The target was the preprotein translocase subunit SecB from Myroides.

Target sequence: MSKKKEQVKDFDLGYKVSRINTTKFSYNDLEEDFIKNLFENEENLKLILDVNIGISLEKSEIFFEINTSLSNKNTNENLILHTGKTTFSLQNLSSTFSKENEKFDLPDGLIVQLYALSYSHARALLSIELNRTAYKDIFYLPVIDPTTILNK

Starting minibinder sequence: MSDDDLAFELEELLERVDDPLSAMAVLADFAIRNGSPRRLELELDGIKIEVEPDPPSPDGWYRFRVRIEFDLGDWRRRRRR

Predicted structure:
């Protein structure tokens, strides 16, 4: 395959997962029966999803920190706090950045795909952390359908 | 592109999304592509949405924050429609 001077690297943007880990976990150590009763009615619960995304051109990396805060809606007491972080290594990431506009021109659907992966990772990570608490098997982050995101 | 143009474009994108978890993906993509210098706050059907770009830090990272807050009961009702 011959190589030309004028080829732009942004056509060859591959990625892989380089790290998946929990960076923060805390929970309110309430009595087991109280927790079970509270979770029987999802109207008692408020969920905050706070996503931090970092992009490094120098390292050719993107990370997603999926921050989950679940609270008792009636008292505003926090029940569960968790951060699941996924880091992706990308080839040719720098070719997507416009210094003139200070903007990223990423392939369509890439961020949606990376978010969906990161969210699924965070769901699993949180479930593992909860296994040692009275919240075991009581709460899971809701399932999303990435094809619904991409097709709509 | 002006801030008014960005807000209008964001609202049109969000009209095509049925649930807040899917909206997060669209919002993240929007924030990265547009690098908005301003904080955007929206509320759609009782779901609060906040997009906040950070200025580039000395460590060379570009950061974006997207936050969604909702009741789990409300989320169930939206999925059943």
């Amino acid at each position: 395959m011959s190589k030309k001077k004028e080829q732009v690297k942004d056509f060859d943007l591959g990625y892989k997962v380089s790290r998946i880990n929990t960076t923060k976990f805390s929970y309110n150590d309430l009595e087991e029966d109280f927790i079970k009763n509270l979770f029987e009615n999802e109207e008692n619960l408020k969920l905050i999803l706070d996503v931090n995304i970092g992009i490094s051109l120098e390292k050719s990396e993107i990370f997603f920190e999926i921050n989950t805060s679940l609270s008792n809606k009636n008292t505003n007491e926090n029940l569960i706090l968790h951060t699941g972080k996924t880091t992706f290594s990308l080839q040719n990431l720098s070719s997507t950045f416009s210094k003139e506009n200070e903007k990223f021109d990423l392939p369509d659907g890439l961020i949606v795909q990376l978010y969906a992966l990161s969210y699924s990772h965070a769901r699993a990570l949180l479930s593992i952390e909860l296994n040692r608490t009275a919240y075991k098997d009581i709460f899971y982050l809701p399932v999303i359908d990435p094809t619904t995101i991409l097709n709509k | 592109m002006s801030d008014d143009d960005l807000a209008f474009e964001l609202e049109e994108l969000l009209e095509r999304v049925d649930d807040p978890l899917s909206a997060m993906a669209v919002l993240a993509d929007f924030a990265i592509r547009n690098g908005s210098p301003r904080r955007l706050e929206l509320e759609l059907d009782g779901i609060k949405i906040e997009v906040e770009p950070d200025p580039p830090s000395p460590d060379g990272w570009y950061r974006f924050r997207v936050r969604i807050e909702f009741d789990l009961g409300d989320w169930r009702r939206r999925r059943r429609r």

All structures and effects reported here were computed rather than measured, and real binding may differ.

## Mutant 1: Leu72Met

With Leu72Met, the binder was predicted to hold the target just as firmly. In binder helix 3, methionine lay against target Glu42, Leu45 and Leu47, as leucine had, and kept the backbone hydrogen bond to Leu45. The starting design was retained.

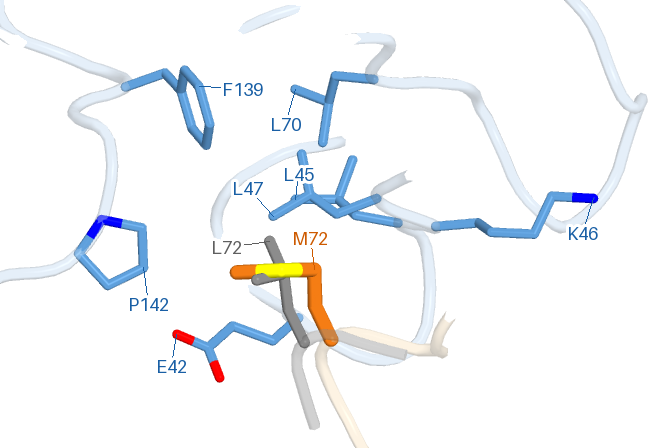
Leu72Met (old side chain gray, new orange) beside target Glu42, Leu45 and Leu47 (blue). The close-ups each come from a single predicted structure, whose polar contacts are dashed; the discussion ignores those that don't recur across predictions.

## Mutant 2: Ser22Thr

The predicted effect of Ser22Thr on binding was neutral. Either side chain in helix 2 touched target Ile149, and the added methyl group found no new partner. Serine was kept.

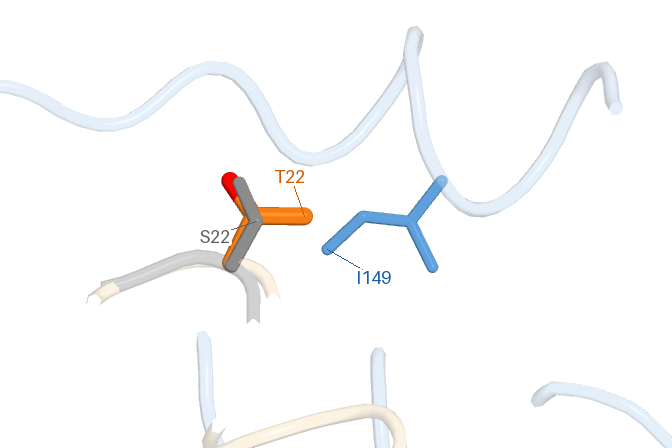
Ser22Thr beside target Ile149.

## Mutant 3: Tyr62Arg and Ile68Val

Tyr62Arg with Ile68Val amounted to a neutral change in modelled binding and was not adopted. These strand 3 positions kept their backbone hydrogen bonds to target Ile55 and Leu49, respectively. Arginine lost contact with target Leu57 but still met Phe97 and Phe104, its long side chain perhaps standing in for the ring.

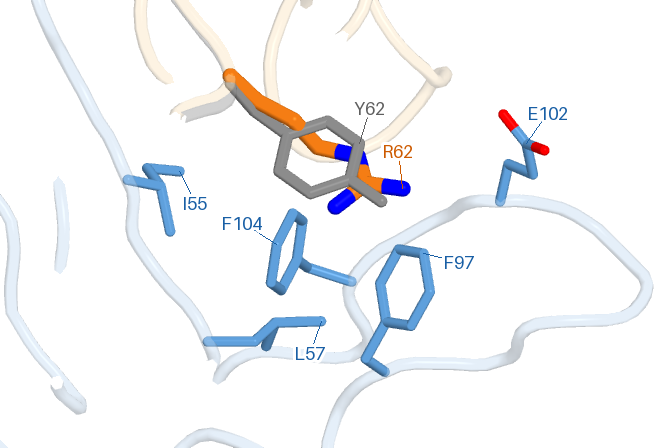
Tyr62Arg among target Ile55, Leu57, Phe97 and Phe104.

## Mutant 4: Arg33Ile and Arg77Tyr

Once Arg33Ile and Arg77Tyr were introduced, binding was expected to decrease relative to the best design so far. In helix 2, Arg33 had formed salt bridges with target Asp105 and Asp108 and hydrogen bonds to the backbone of Leu106 and Pro107, none of which isoleucine could supply. Position 77 in helix 3 lost only a marginal contact with target Glu43, making Arg33Ile the likelier cause. Both were discarded.

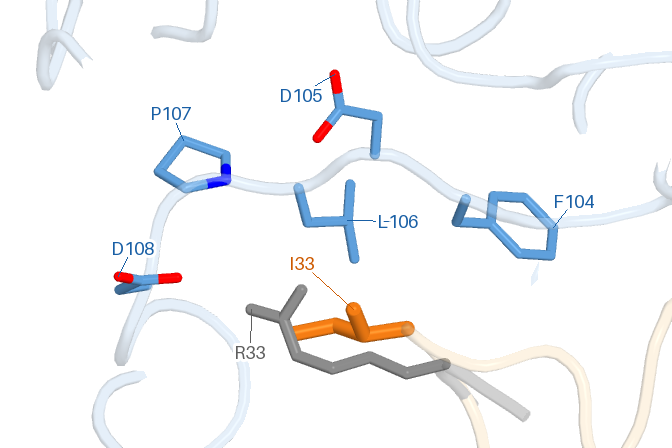
Arg33Ile beside target Asp105, Leu106, Pro107 and Asp108.

## Mutant 5: Gly60Gln

With Gly60Gln, the modelled binder held the target less firmly, so glycine stayed. This loop residue had only grazed target Ile55 and Ser56, and glutamine made no stable contact. The contacts did not explain the loss, though the loop may need glycine's backbone freedom.

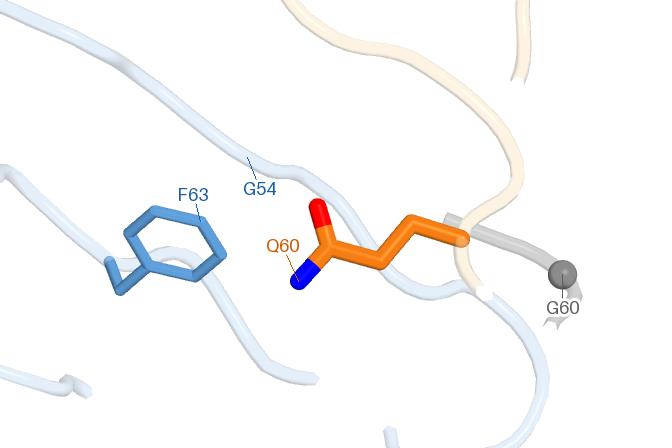
Gly60Gln near target Gly54 and Phe63.

## Mutant 6: Asp29Glu, Arg33Phe and Arg65Lys

The computed effect of Asp29Glu, Arg33Phe and Arg65Lys on binding was detrimental, and none was kept. Glu29 in helix 2 gained a hydrogen bond to the backbone of target Gly109 and a salt bridge with Lys152. However, Phe33 merely rested on target Leu106, and Lys65 in strand 3 lost the salt bridge to target Asp50. The lost arginine interactions probably outweighed the gains.

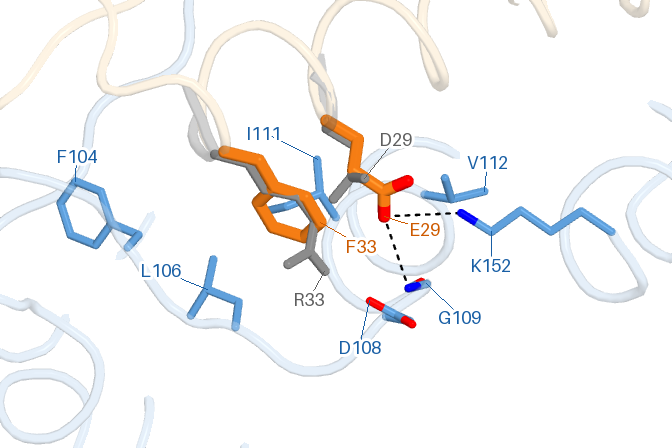
Arg33Phe and Asp29Glu near target Leu106, Asp108, Gly109 and Lys152.

## Mutant 7: Arg16Gln, Asp29Leu and Arg65Tyr

Arg16Gln, Asp29Leu and Arg65Tyr together counted as neutral for predicted binding and were set aside. Position 16 in helix 1 stayed peripheral, while Leu29 kept contact with target Ile111 and added Asp108. Tyr65 replaced the salt bridge to target Asp50 with a hydrogen bond, which may have been an adequate substitute.

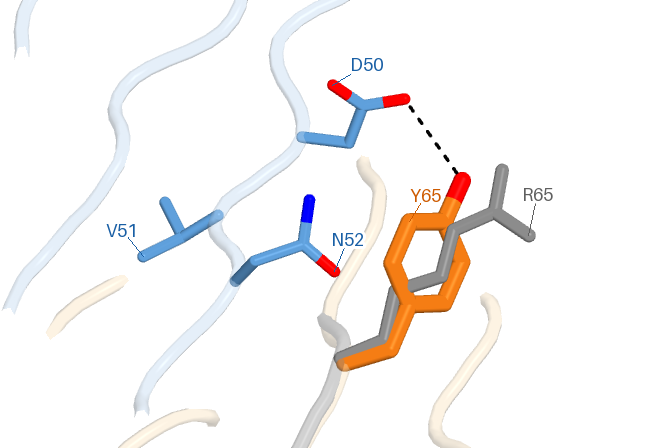
Arg65Tyr beside target Asp50, Val51 and Asn52.

## Mutant 8: Arg65Leu and Asp71Asn

Once Arg65Leu and Asp71Asn were made, binding was expected to fall below that of the best design so far. Leu65 scarcely reached target Asp50, although binder Arg67 took up a salt bridge there. In strand 3, Asn71 traded a salt bridge with target Lys73 for a hydrogen bond to the Leu45 backbone. Either mutation could have been responsible, and both were dropped.

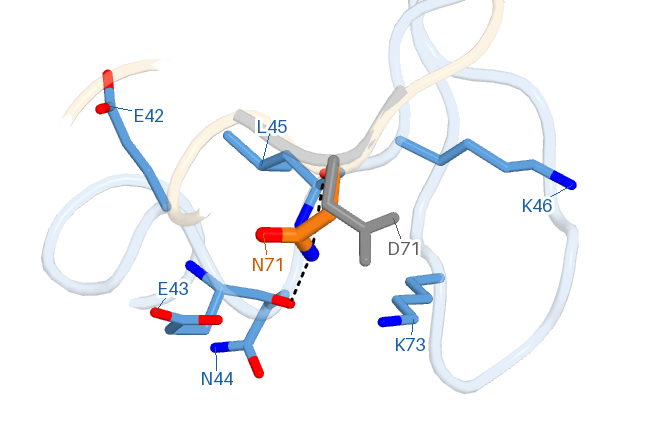
Asp71Asn near target Leu45 and Lys73.

## Mutant 9: Asp71Thr and Trp75Tyr

With Asp71Thr and Trp75Tyr, the binder was predicted to hold the target more firmly. Thr71 gave up the salt bridge to target Lys73 but still touched it and also met Glu43. Tyr75 in helix 3 lay on target Pro142, as tryptophan had. Removing a negative charge near target Glu43 may have helped, although Asn71 had also done so, and neither mutation was tested alone. Both were carried forward.

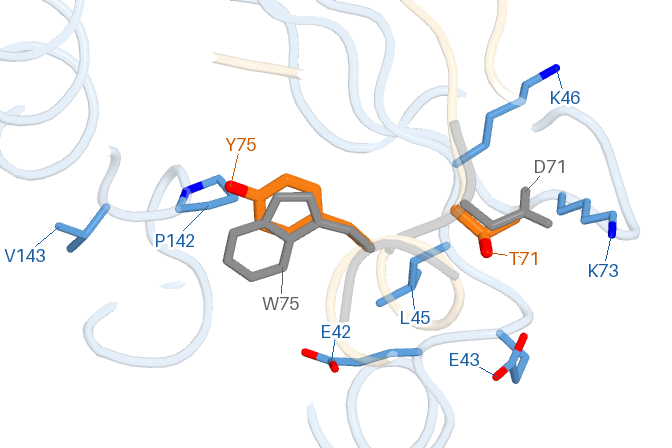
Asp71Thr and Trp75Tyr near target Glu43, Lys73 and Pro142.

## Mutant 10: Asp19Glu, Ala25Asp and Ile32Ala

The predicted effect of Asp19Glu, Ala25Asp and Ile32Ala was strongly detrimental, and all were rejected. Loop residue Glu19 approached the like charge of target Asp145. In helix 2, Asp25 placed a carboxylate against target Val112 and Tyr115, while Ala32 lost isoleucine's contacts with target Ile55 and Phe104. Repulsion, charge burial and lost hydrophobic packing may each have contributed.

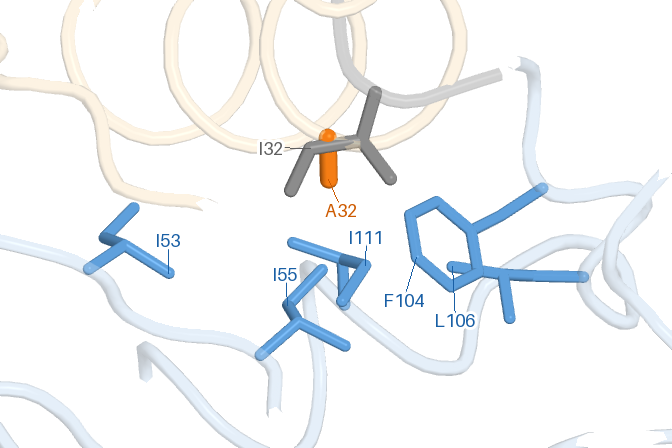
Ile32Ala among target Ile55, Phe104 and Ile111.

## Mutant 11: Glu69Val

Glu69Val was a neutral mutation for modelled binding and was not retained. Valine in strand 3 preserved the contacts with target Lys46 and Ile48 but lost the salt bridge to Lys46, suggesting that this charge pair added little.

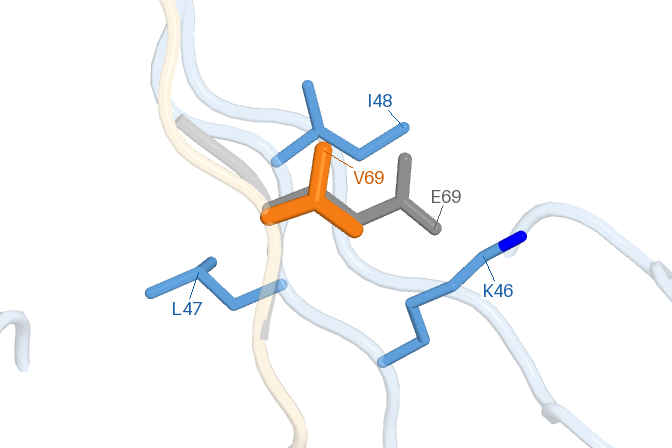
Glu69Val beside target Lys46 and Ile48.

## Mutant 12: Leu72Ile

Once Leu72Ile was introduced, binding was expected to stay level with the best design so far. The branched isomer lost target Phe139 but kept Glu42, Leu45, Leu47 and Leu70, consistent with a site that accepts similarly sized hydrophobic residues. The mutation was not adopted.

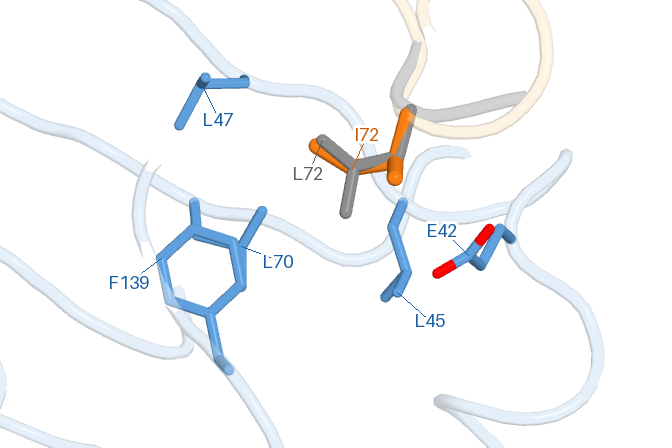
Leu72Ile among target Leu45, Leu47, Leu70 and Phe139.

## Mutant 13: Met24Val

With Met24Val, the modelled binder held the target more firmly. Valine in helix 2 kept target Val51 and Tyr115 but no longer reached Leu49. Elsewhere, binder Asp19 and Phe64 gained contacts with target Ile144 and Ile55, respectively. The shorter side chain may have let the helix settle more closely, and it was carried forward.

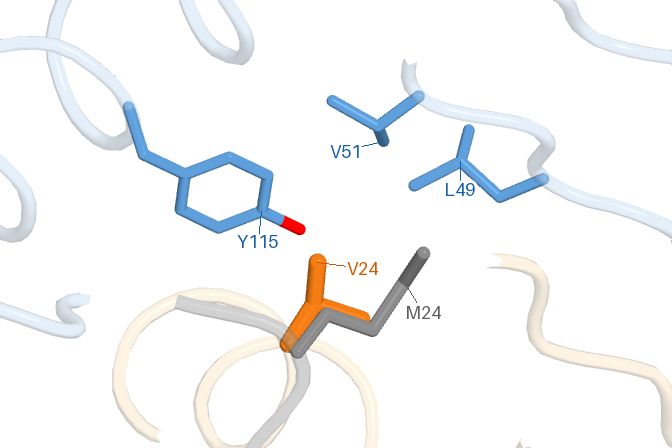
Met24Val beside target Leu49, Val51 and Tyr115.

## Mutant 14: Ala25Leu and Phe64Met

The computed effect of Ala25Leu with Phe64Met was severely detrimental, and neither was kept. Leu25 added contacts with target Pro146 and Ile149, but binder Leu21 lost its hydrogen bond to target Tyr115 and its contact with Tyr119. In strand 3, Met64 lay against target Ile53 instead of Ile55. Bulk at position 25 may have displaced helix 2, though losing the aromatic ring could also have mattered.

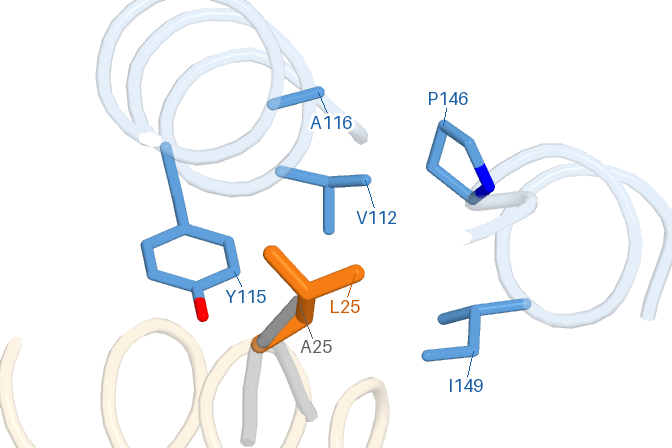
Ala25Leu among target Val112, Tyr115, Pro146 and Ile149.

## Mutant 15: Ala25Gly, Leu72Met and Gly73Ala

Ala25Gly, Leu72Met and Gly73Ala together were an upgrade to predicted binding, and all were carried forward. Gly25 only brushed target Val112 and Tyr115, where alanine had packed, and Met72 kept leucine's contacts except target Phe139. Ala73 in helix 3 retained a backbone hydrogen bond to target Glu42 and added packing against Glu42 and Glu43. Since Leu72Met alone had been neutral earlier, the other two were likelier contributors.

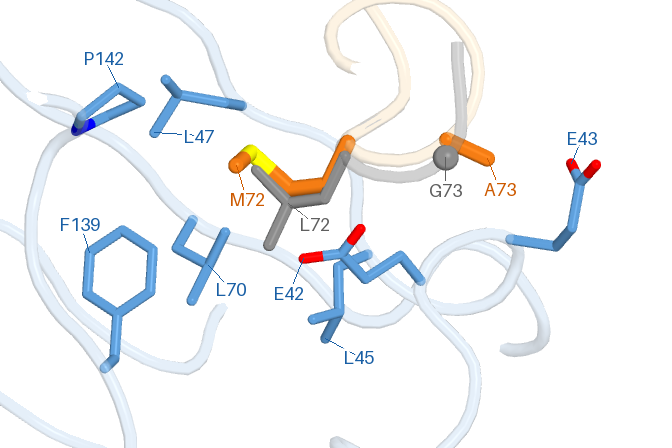
Leu72Met and Gly73Ala near target Glu42, Glu43, Leu45 and Leu47.

## Mutant 16: Arg67Val and Ile68Val

Once Arg67Val and Ile68Val were placed in strand 3, binding was expected to decrease relative to the best design so far. Val67 still touched target Asp50 but lost Ile48, whereas Val68 preserved the interactions with target Leu49. Ile68Val had been tolerated in mutant 3, which pointed to the loss of arginine's length or charge. Both were discarded.

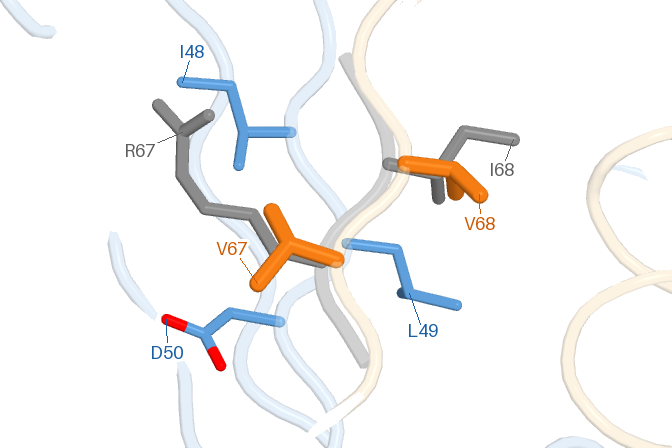
Arg67Val and Ile68Val beside target Ile48, Leu49 and Asp50.

## Mutant 17: Asp29Glu and Arg33Met

With Asp29Glu and Arg33Met, the binder was predicted to hold the target just as firmly. Met33 rested on target Leu106 without arginine's salt bridges or hydrogen bonds. Glu29, although near the like charge of target Asp108, formed hydrogen bonds to the target backbone from Gly109 to Val112, possibly offsetting that loss. The pair was not adopted.

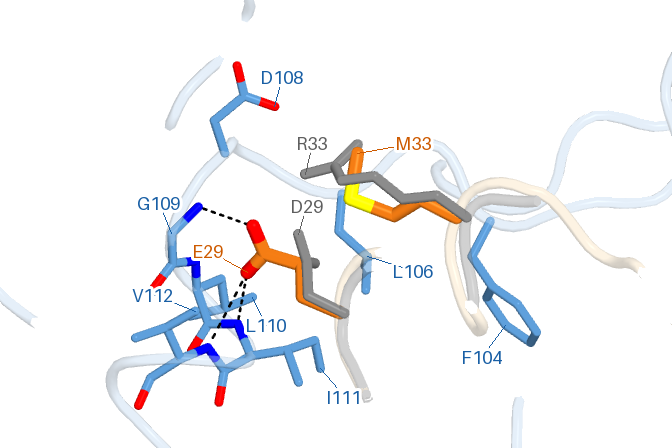
Asp29Glu and Arg33Met near target Leu106, Asp108, Gly109 and Val112.

## Mutant 18: Val17Leu, Tyr62Arg and Arg67Lys

The modelled effect of Val17Leu, Tyr62Arg and Arg67Lys was neutral, and none was kept. Loop residue Leu17 touched target Ile149 as valine had, Arg62 again lost only target Leu57, and Lys67 maintained contact with target Ile48 and Asp50.

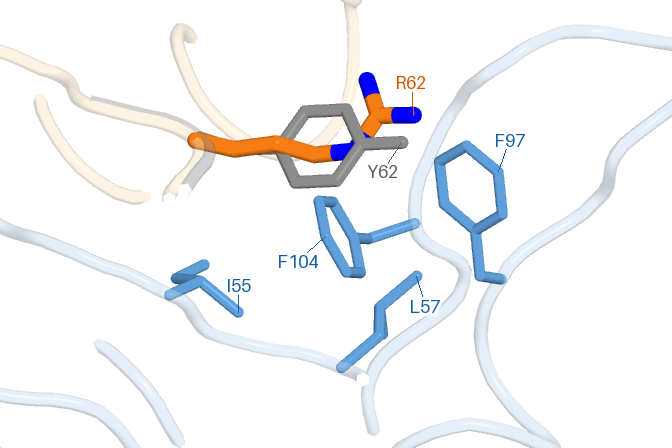
Tyr62Arg beside target Leu57, Phe97 and Phe104.

## Mutant 19: Arg67Lys

Arg67Lys alone counted as a neutral mutation for predicted binding. Lysine spanned target Ile48 and Asp50 as arginine did, suggesting that either long, positive side chain suited the position. Arginine remained.

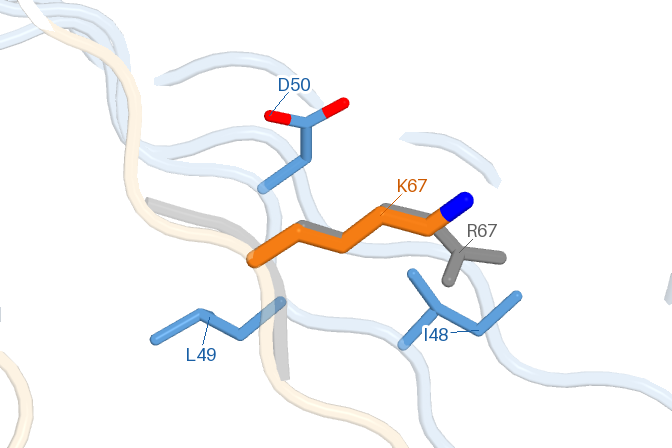
Arg67Lys beside target Ile48 and Asp50.

## Final design and target preferences

The best design overall was mutant 15, which carried Met24Val, Ala25Gly, Asp71Thr, Leu72Met, Gly73Ala and Trp75Tyr. Its predicted binding was far better than that of the starting design, and its interface was modelled with confidence.

Final sequence: MSDDDLAFELEELLERVDDPLSAVGVLADFAIRNGSPRRLELELDGIKIEVEPDPPSPDGWYRFRVRIEFTMADYRRRRRR

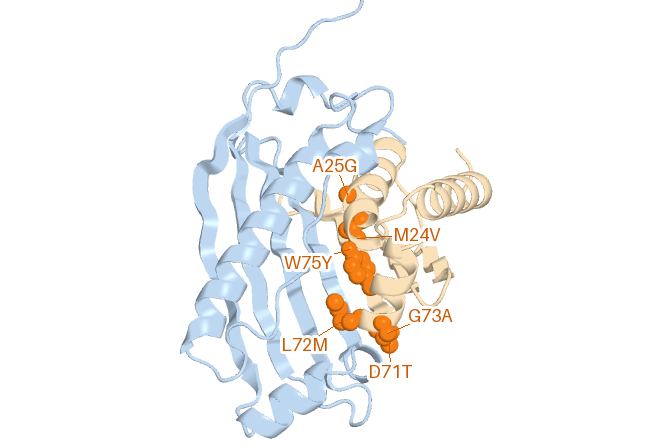
The final complex, with the target pale blue, the binder pale orange and side chains differing from the start as orange spheres.

The predictions favored a binder whose strand 3 paired, through the backbone of the even positions from 62 to 70, with the target strand from Ile55 to Leu47. Aromatic residues at binder positions 61, 62, 64 and 70 covered hydrophobic target surface, although arginine was tolerated at 62. On the strand's other face, they favored arginine or tyrosine at 65 to bond with target Asp50, and a long, positive residue at 67. Further along the binder, the preferred combination was threonine at 71, a medium-sized hydrophobic residue at 72, alanine at 73 and tyrosine at 75.

In helix 2, the predictions favored valine at 24 and a very small residue at 25, both near target Tyr115, and isoleucine at 32 against target Ile55, Phe104 and Ile111. Binder Arg33 suited the acidic target loop containing Asp105 and Asp108, and its replacement was tolerated only when Glu29 bonded extensively to the target backbone. They disfavored glutamine in place of binder Gly60 and, on the evidence of combined mutations only, bulk or charge at 25, alanine at 32, methionine at 64, lysine or leucine at 65 and valine at 67.